Redesigning a minibinder for a PBS lyase HEAT-like repeat protein

The target is a PBS lyase HEAT-like repeat protein from Methanomicrobiales, possibly a single domain of it.

Target sequence: MAAAAALGKSGNPSATAPLIHALSDPHPRVRRECIHALGRLGDSDAVPSLIAAIANADTETRIAGIAALGRIRDPRAIPSLISCLKDSDDRVRTGAADVLGRLGDPRAIGPLETLGSDPFSGVRESADAAIAKIRKRRVSHG

Starting minibinder: SSKRLEKLDERREKAMLEMAKEGNKDPTEEELEEFKKKYQEKFEEYKKEYEELVKEGEIEPEEAFVKLTVFAKVFQYLVKQQKKKIEERKQ

All structures and binding changes described here are computational predictions rather than measurements.

The first mutant, D9E/E10Y/K21L/V74A, is expected to reduce affinity sharply. Val74, in binder helix 3, rests against the target's Pro18 and Leu19, while the smaller alanine reaches only Pro18. The other edits, in helix 1, replace residues without steady contacts, and Leu21 finds target Leu7. Poorer hydrophobic packing at position 74 may contribute, though the edits cannot be separated. The starting sequence remains the working design.

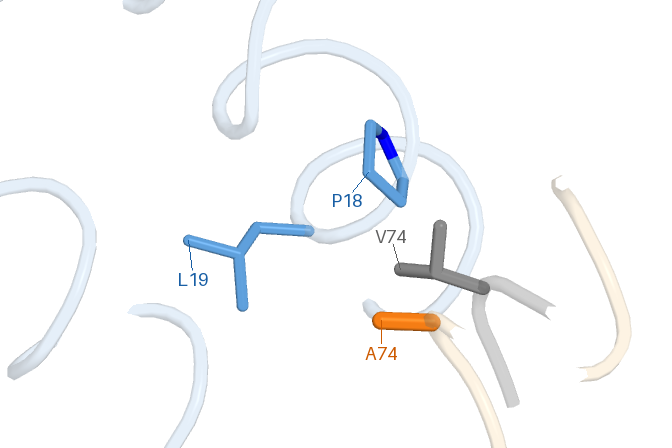
V74A beside target Pro18 and Leu19, with the old side chain gray, the new one orange and target residues blue. In every panel, a dashed line is a polar contact in that particular model; the text counts only contacts that most of the models share.

For E13S/L17F/K21R/V66F, affinity is expected to fall. In binder helix 1, Ser13 makes a hydrogen bond to target Arg40 where Glu13 made a salt bridge. Phe17 adds contact with target Ala15, and Arg21 finds no partner. In helix 3, Phe66 touches the target's His27 but leaves Glu33. The added contacts may not repay the lost charge pair, and the edits are dropped.

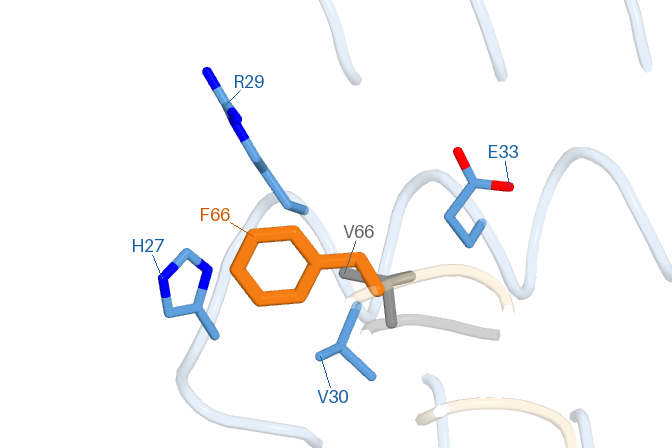
V66F with target His27, Arg29, Val30 and Glu33.

L17M/K73N/Y77M is expected to reduce affinity greatly, and the mutant cannot be placed reliably on the target. In the working design, Leu17 meets target Leu41, Lys73 pairs with target Asp25, and Tyr77 lies against target Ala17, Pro18 and His21. Removing both a positive charge and an aromatic ring plausibly undermines this end of helix 3.

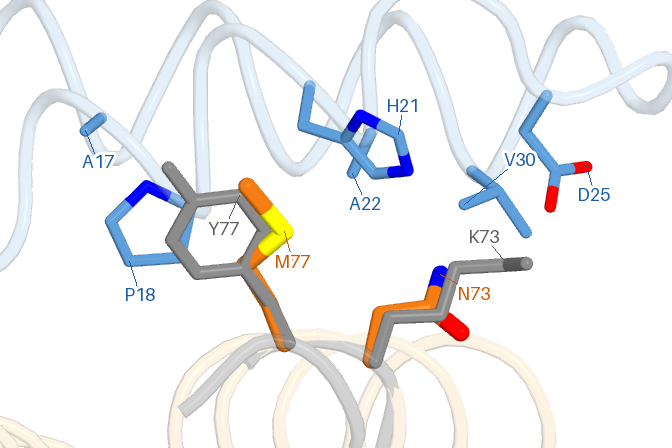
Y77M and K73N, laid onto the earlier design's pose, near target Pro18, His21 and Asp25.

The single edit E13D is expected to enhance affinity. Aspartate is one methylene shorter than glutamate, yet it keeps the salt bridge to target Arg40 and also packs against target Ala37 and Leu41. Nearby, binder Arg12 settles against target Glu33, and binder Asp9 against Arg40, though close to the like-charged Glu33. The shorter acid may let helix 1 seat more snugly. This mutant becomes the working design.

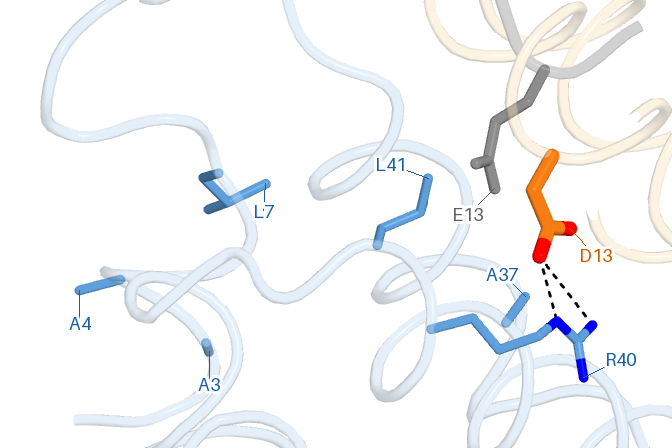
E13D with target residues including Ala37, Arg40 and Leu41.

A steep drop in affinity is expected from R12Y/E62N/E63M/V70T, which yields no trustworthy model of the complex. The edits remove the salt bridges from binder Arg12 to target Glu33 and from binder Glu62 to target Arg29, along with the marginal Glu63. They also put a hydroxyl where Val70 packs against the target's Glu33 and Cys34. Any of these changes could matter, and none is kept.

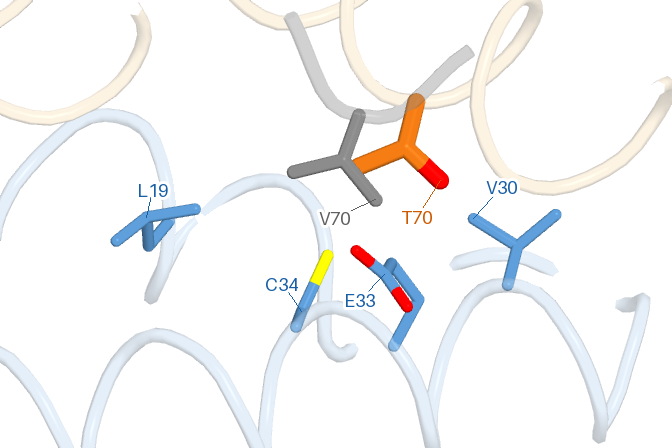
V70T among target Leu19, Val30, Glu33 and Cys34.

V66D is expected to leave affinity about the same. Binder Val66 touches the target's Arg29, Val30 and Glu33, whereas aspartate contacts only Arg29, through a salt bridge. Meanwhile, binder Glu62 loses its own bridge to that arginine. The new charge pair seems simply to replace an existing one, so the working design keeps valine.

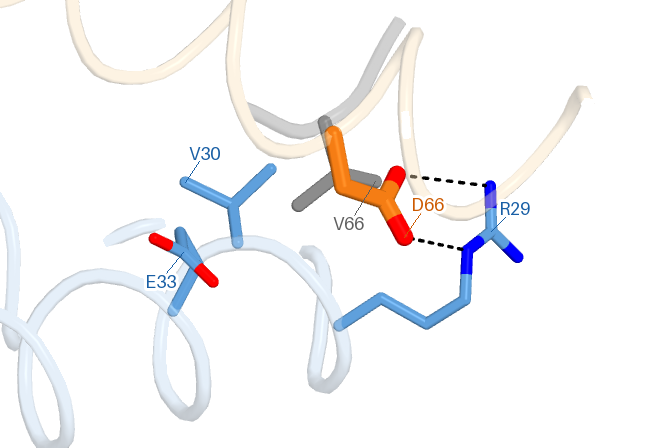
V66D beside target Arg29, Val30 and Glu33.

With D13H/E62Y/K73L/Y77F, affinity is expected to decline greatly, and the binding arrangement becomes uncertain. Binder positions 13, 62 and 73 give up the charges that pair with target Arg40, Arg29 and Asp25, respectively. Phe77 retains a ring but lacks tyrosine's hydroxyl. The loss of charge pairing on both helices is a likely explanation, and it obscures any effect of the hydroxyl.

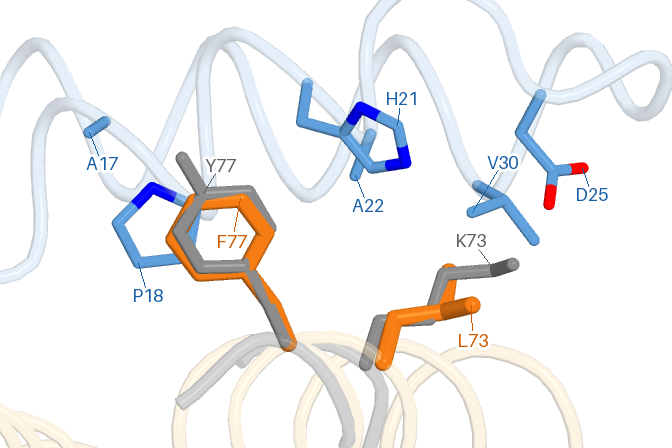
Y77F and K73L near target Pro18, His21, Asp25 and Val30.

R12W/K21V/T69I is expected to reduce affinity substantially. Binder Trp12 leans on target Ala37 but cannot replace arginine's salt bridge to target Glu33, and the neighboring Asp13 loses its contact with Ala37. Val21 picks up target Pro13, while Ile69 only grazes target Val30, as threonine did. Hydrophobic bulk appears a poor exchange for the charge at position 12.

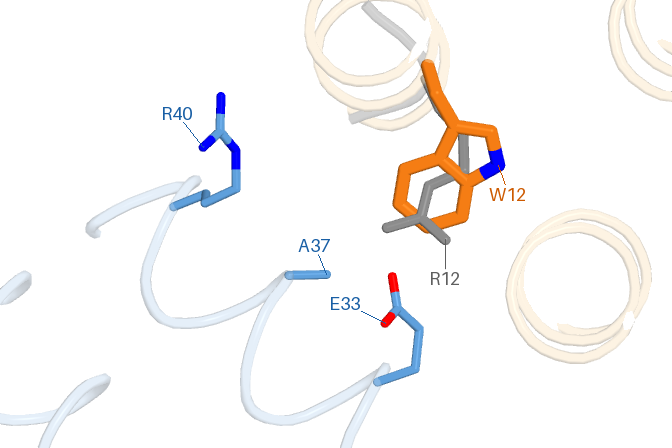
R12W with target Glu33, Ala37 and Arg40.

Next comes R12Y/D13E/M16Q, also expected to cause a large reduction in affinity. All three edits lie in binder helix 1. Tyr12 makes only slight contact with target Glu33, and Glu13 keeps the bridge to target Arg40 but leaves Ala37 and Leu41. Polar Gln16 scarcely reaches target Leu19, against which methionine packed. Looser contact along the helix probably outweighs a new hydrogen bond from binder Asn24 to the backbone of target Ser14.

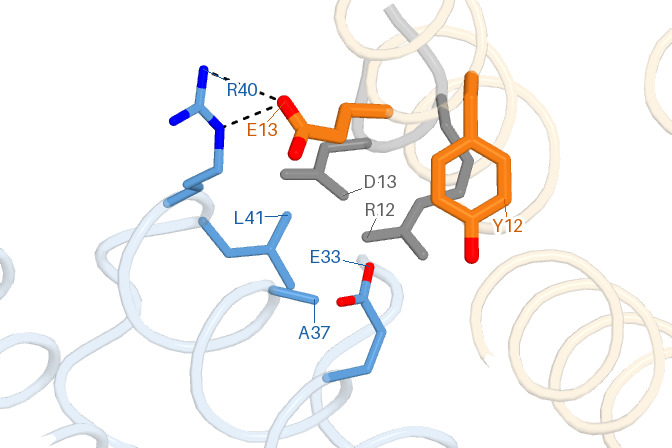
D13E and R12Y facing target Glu33, Ala37, Arg40 and Leu41.

Affinity is expected to drop sharply with R12G/V66E/V74I/Y77L, for which no dependable bound structure emerges. Glycine removes the binder's Arg12 side chain and is unfavorable in helices, while Glu66 puts an acid at a site bordering both target Arg29 and target Glu33. Ile74 and Leu77 reshape the surface that covers target Pro18. Their separate effects are unknown, and the working design still carries only E13D.

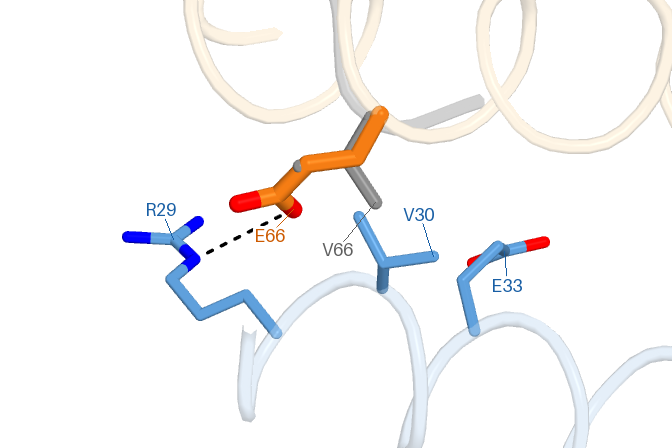
V66E near target Arg29, Val30 and Glu33.

D9A/E63W/V66Q/K67Y is expected to reduce affinity. In binder helix 3, Tyr67 still touches target Glu33 but lacks lysine's salt bridge, Gln66 contacts only target Arg29, and Trp63 has no steady partner. In helix 1, Ala9 largely withdraws from target Arg40. Since V66D gave up the same packing without a net cost, the lost lysine charge is a reasonable suspect.

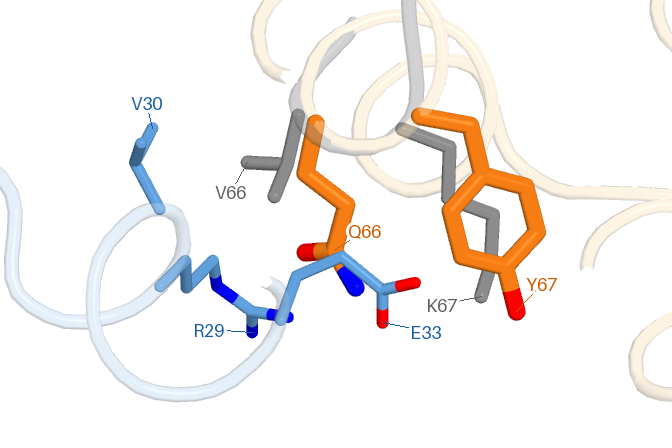
V66Q and K67Y with target Arg29, Val30 and Glu33.

Lower affinity is also expected for D13E/L17Q/A20G/N24K. Binder Glu13 keeps its bridge to target Arg40 but approaches the like-charged Glu33, against which binder Arg12 stops packing. Gln17 retains target Leu41 and loses Ala15. Gly20 only brushes the target loop around Ser14, as does Lys24, from the binder loop after helix 1. Repulsion and the missing alanine methyl group could both contribute, and the mutant is set aside.

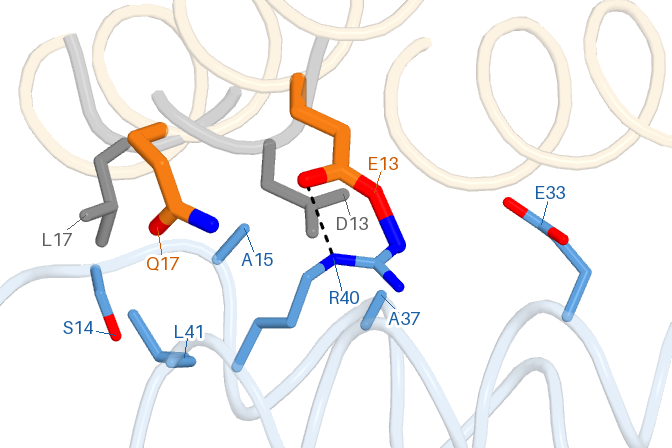
D13E and L17Q near target Ala15, Glu33, Arg40 and Leu41.

L17F/E63M/K67R/V74F is expected to reduce affinity by a wide margin. Binder Phe17 loses target Leu41, and Met63 remains marginal. Arg67, although still positive, does not reproduce lysine's salt bridge to target Glu33. Phe74 touches target Pro18 and Leu19 just as valine does, but binder Lys73 leaves target Val30, hinting that the large ring disturbs the fit of helix 3.

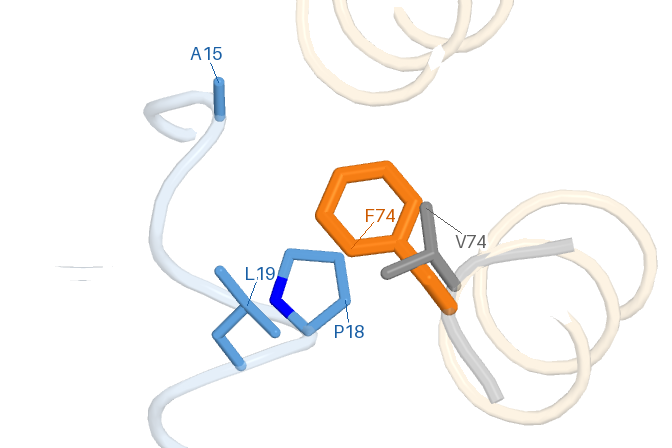
V74F against target Ala15, Pro18 and Leu19.

K3E/E63D/F65E is expected to enhance affinity. Binder Glu63 only grazed target Arg29, whereas Asp63 forms a salt bridge with it. Unlike Asp66 earlier, it does so without displacing binder Glu62. Positions 3 and 65 have no steady target contact before or after, so the new bridge is the most visible explanation, although their charges could act indirectly. All three edits enter the working design.

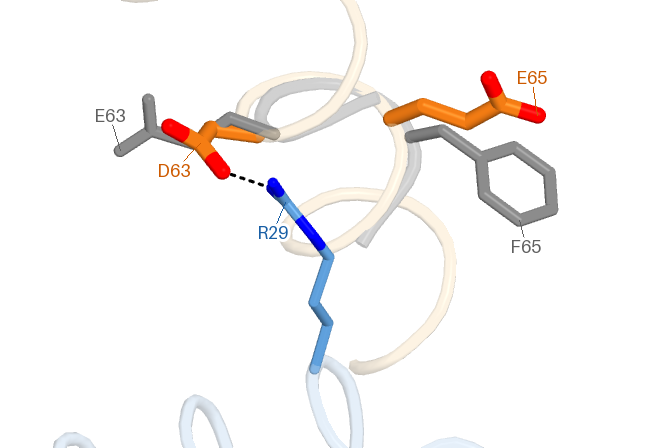
E63D and F65E, shown with target Arg29.

The mutant D13E/D63E/T69I is expected to reduce affinity markedly. Binder Glu63 loses the bridge to target Arg29, and Glu13 again sits near target Glu33, against which binder Arg12 and Lys67 no longer pack. Ile69 gains contact with target Val30, to no overall benefit. The result supports short acids at positions 13 and 63, and both aspartates stay.

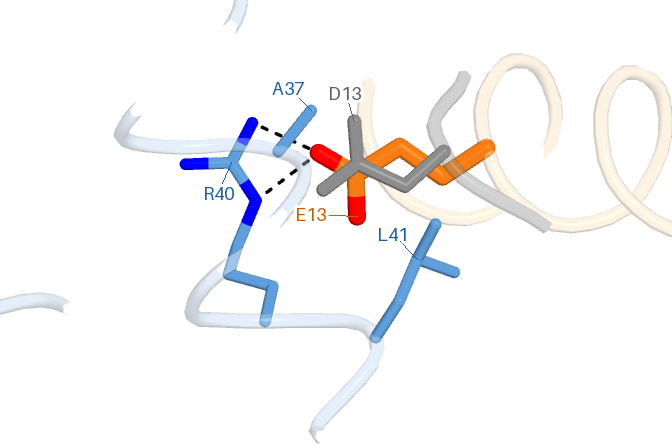
D13E beside target Ala37, Arg40 and Leu41.

For D9T/L17Q/N24R/E51Q, the expected result is enhanced affinity. Binder Gln17 keeps target Leu41, touches Ser14 and forms a hydrogen bond to the backbone of Ala15. Thr9 gives up a salt bridge to target Arg40 but removes a negative charge near target Glu33. Arg24 leaves target Pro13, Gln51 in helix 2 makes no contact, and Asp13 loses its packing while keeping its bridge.

The hydrogen bond and reduced repulsion may explain the gain. However, L17Q also appeared in a less favorable mutant, without that bond, so its value may depend on its neighbors. All four edits join the working design.

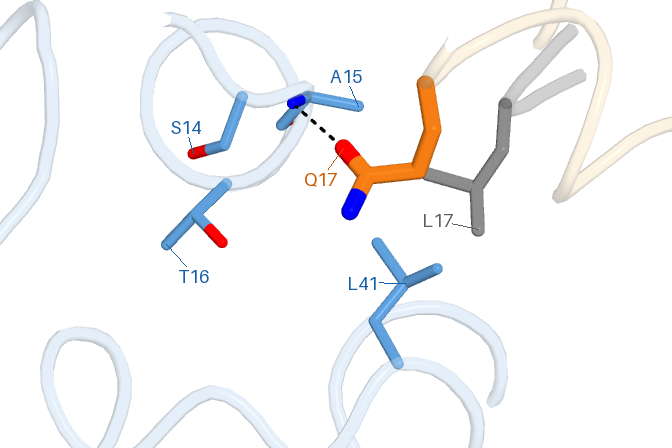
L17Q with target Ser14, Ala15, Thr16 and Leu41.

D13P/E62W/K67R is expected to bring a large loss of affinity. Binder Pro13 touches the target's Ala37, Arg40 and Leu41, but it has no charge and tends to distort helices. Trp62 and Arg67 keep contact with target Arg29 and Glu33, respectively, without the former salt bridges. Binder Asp63 loses its bridge too. A new one from binder Glu10 to target Arg71 apparently cannot compensate, and the edits are discarded.

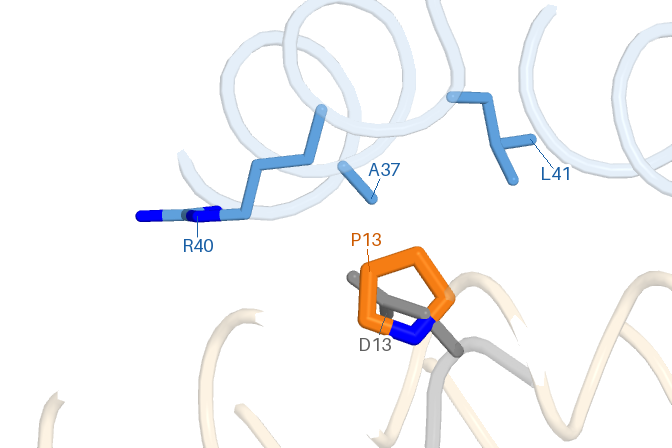
D13P near target Ala37, Arg40 and Leu41.

Q17E/A20I/E62T/T69L is expected to reduce affinity considerably. Binder Glu17 loses the hydrogen bond to target Ala15, which fits glutamate's lack of an amide donor. The larger Ile20 meets target Ala15 and Pro18 instead of Ser14. Thr62 offers target Arg29 a hydrogen bond in place of a salt bridge, and Leu69 has no steady contact. Weakened polar pairing is a plausible cause, and the working design is unchanged.

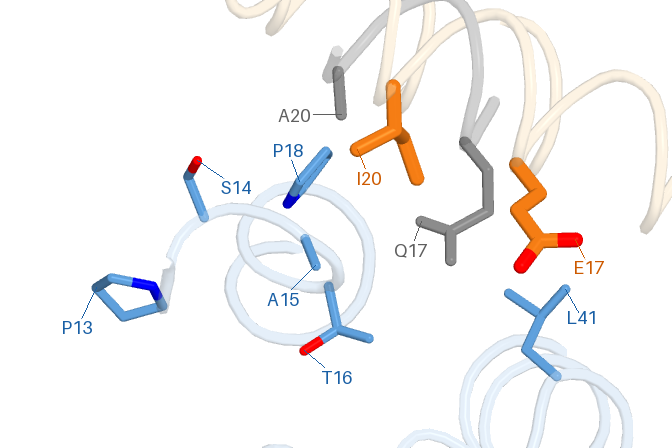
A20I and Q17E near target Ser14, Ala15, Pro18 and Leu41.

The best design overall carries K3E/D9T/E13D/L17Q/N24R/E51Q/E63D/F65E. It has a confidently modelled interface and is expected to enhance affinity greatly over the starting minibinder.

Final sequence: SSERLEKLTERRDKAMQEMAKEGRKDPTEEELEEFKKKYQEKFEEYKKEYQELVKEGEIEPEDAEVKLTVFAKVFQYLVKQQKKKIEERKQ

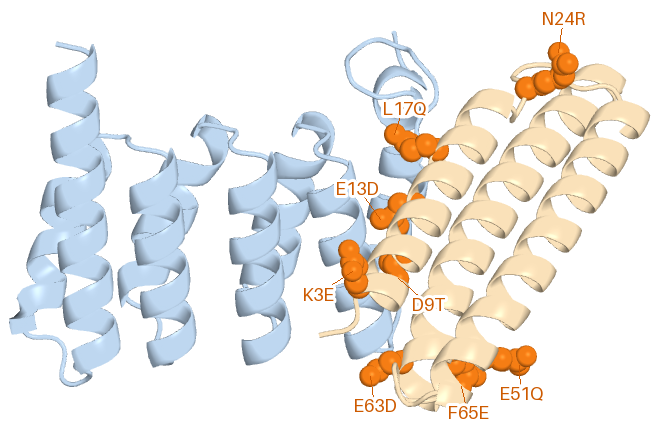
The final complex, with the target pale blue, the binder pale orange and side chains that differ from the start as orange spheres.

The predictions favor a binder that matches this target's charges through helices 1 and 3. On the binder, Asp13 pairs with target Arg40, Glu62 and Asp63 with Arg29, Arg12 and Lys67 with Glu33, and Lys73 with Asp25. Length appears to matter along with charge: aspartate is preferred at 13, the only benefit shown by a lone edit, and probably at 63, as is lysine over arginine at 67.

Around these pairs, the predictions favor binder Met16 and Val74 against target Leu19, Tyr77 over Pro18 and His21, and Val70 against Cys34. They also favor a small Ala20 beside target Ser14 and, in the final setting, Gln17 as a donor to the Ala15 backbone. Binder position 66 accepts valine or aspartate. The changes to avoid are trading paired charges for hydrophobic bulk, resizing Val74, and putting glycine or proline in helix 1, though these lessons all come from mutants with several edits.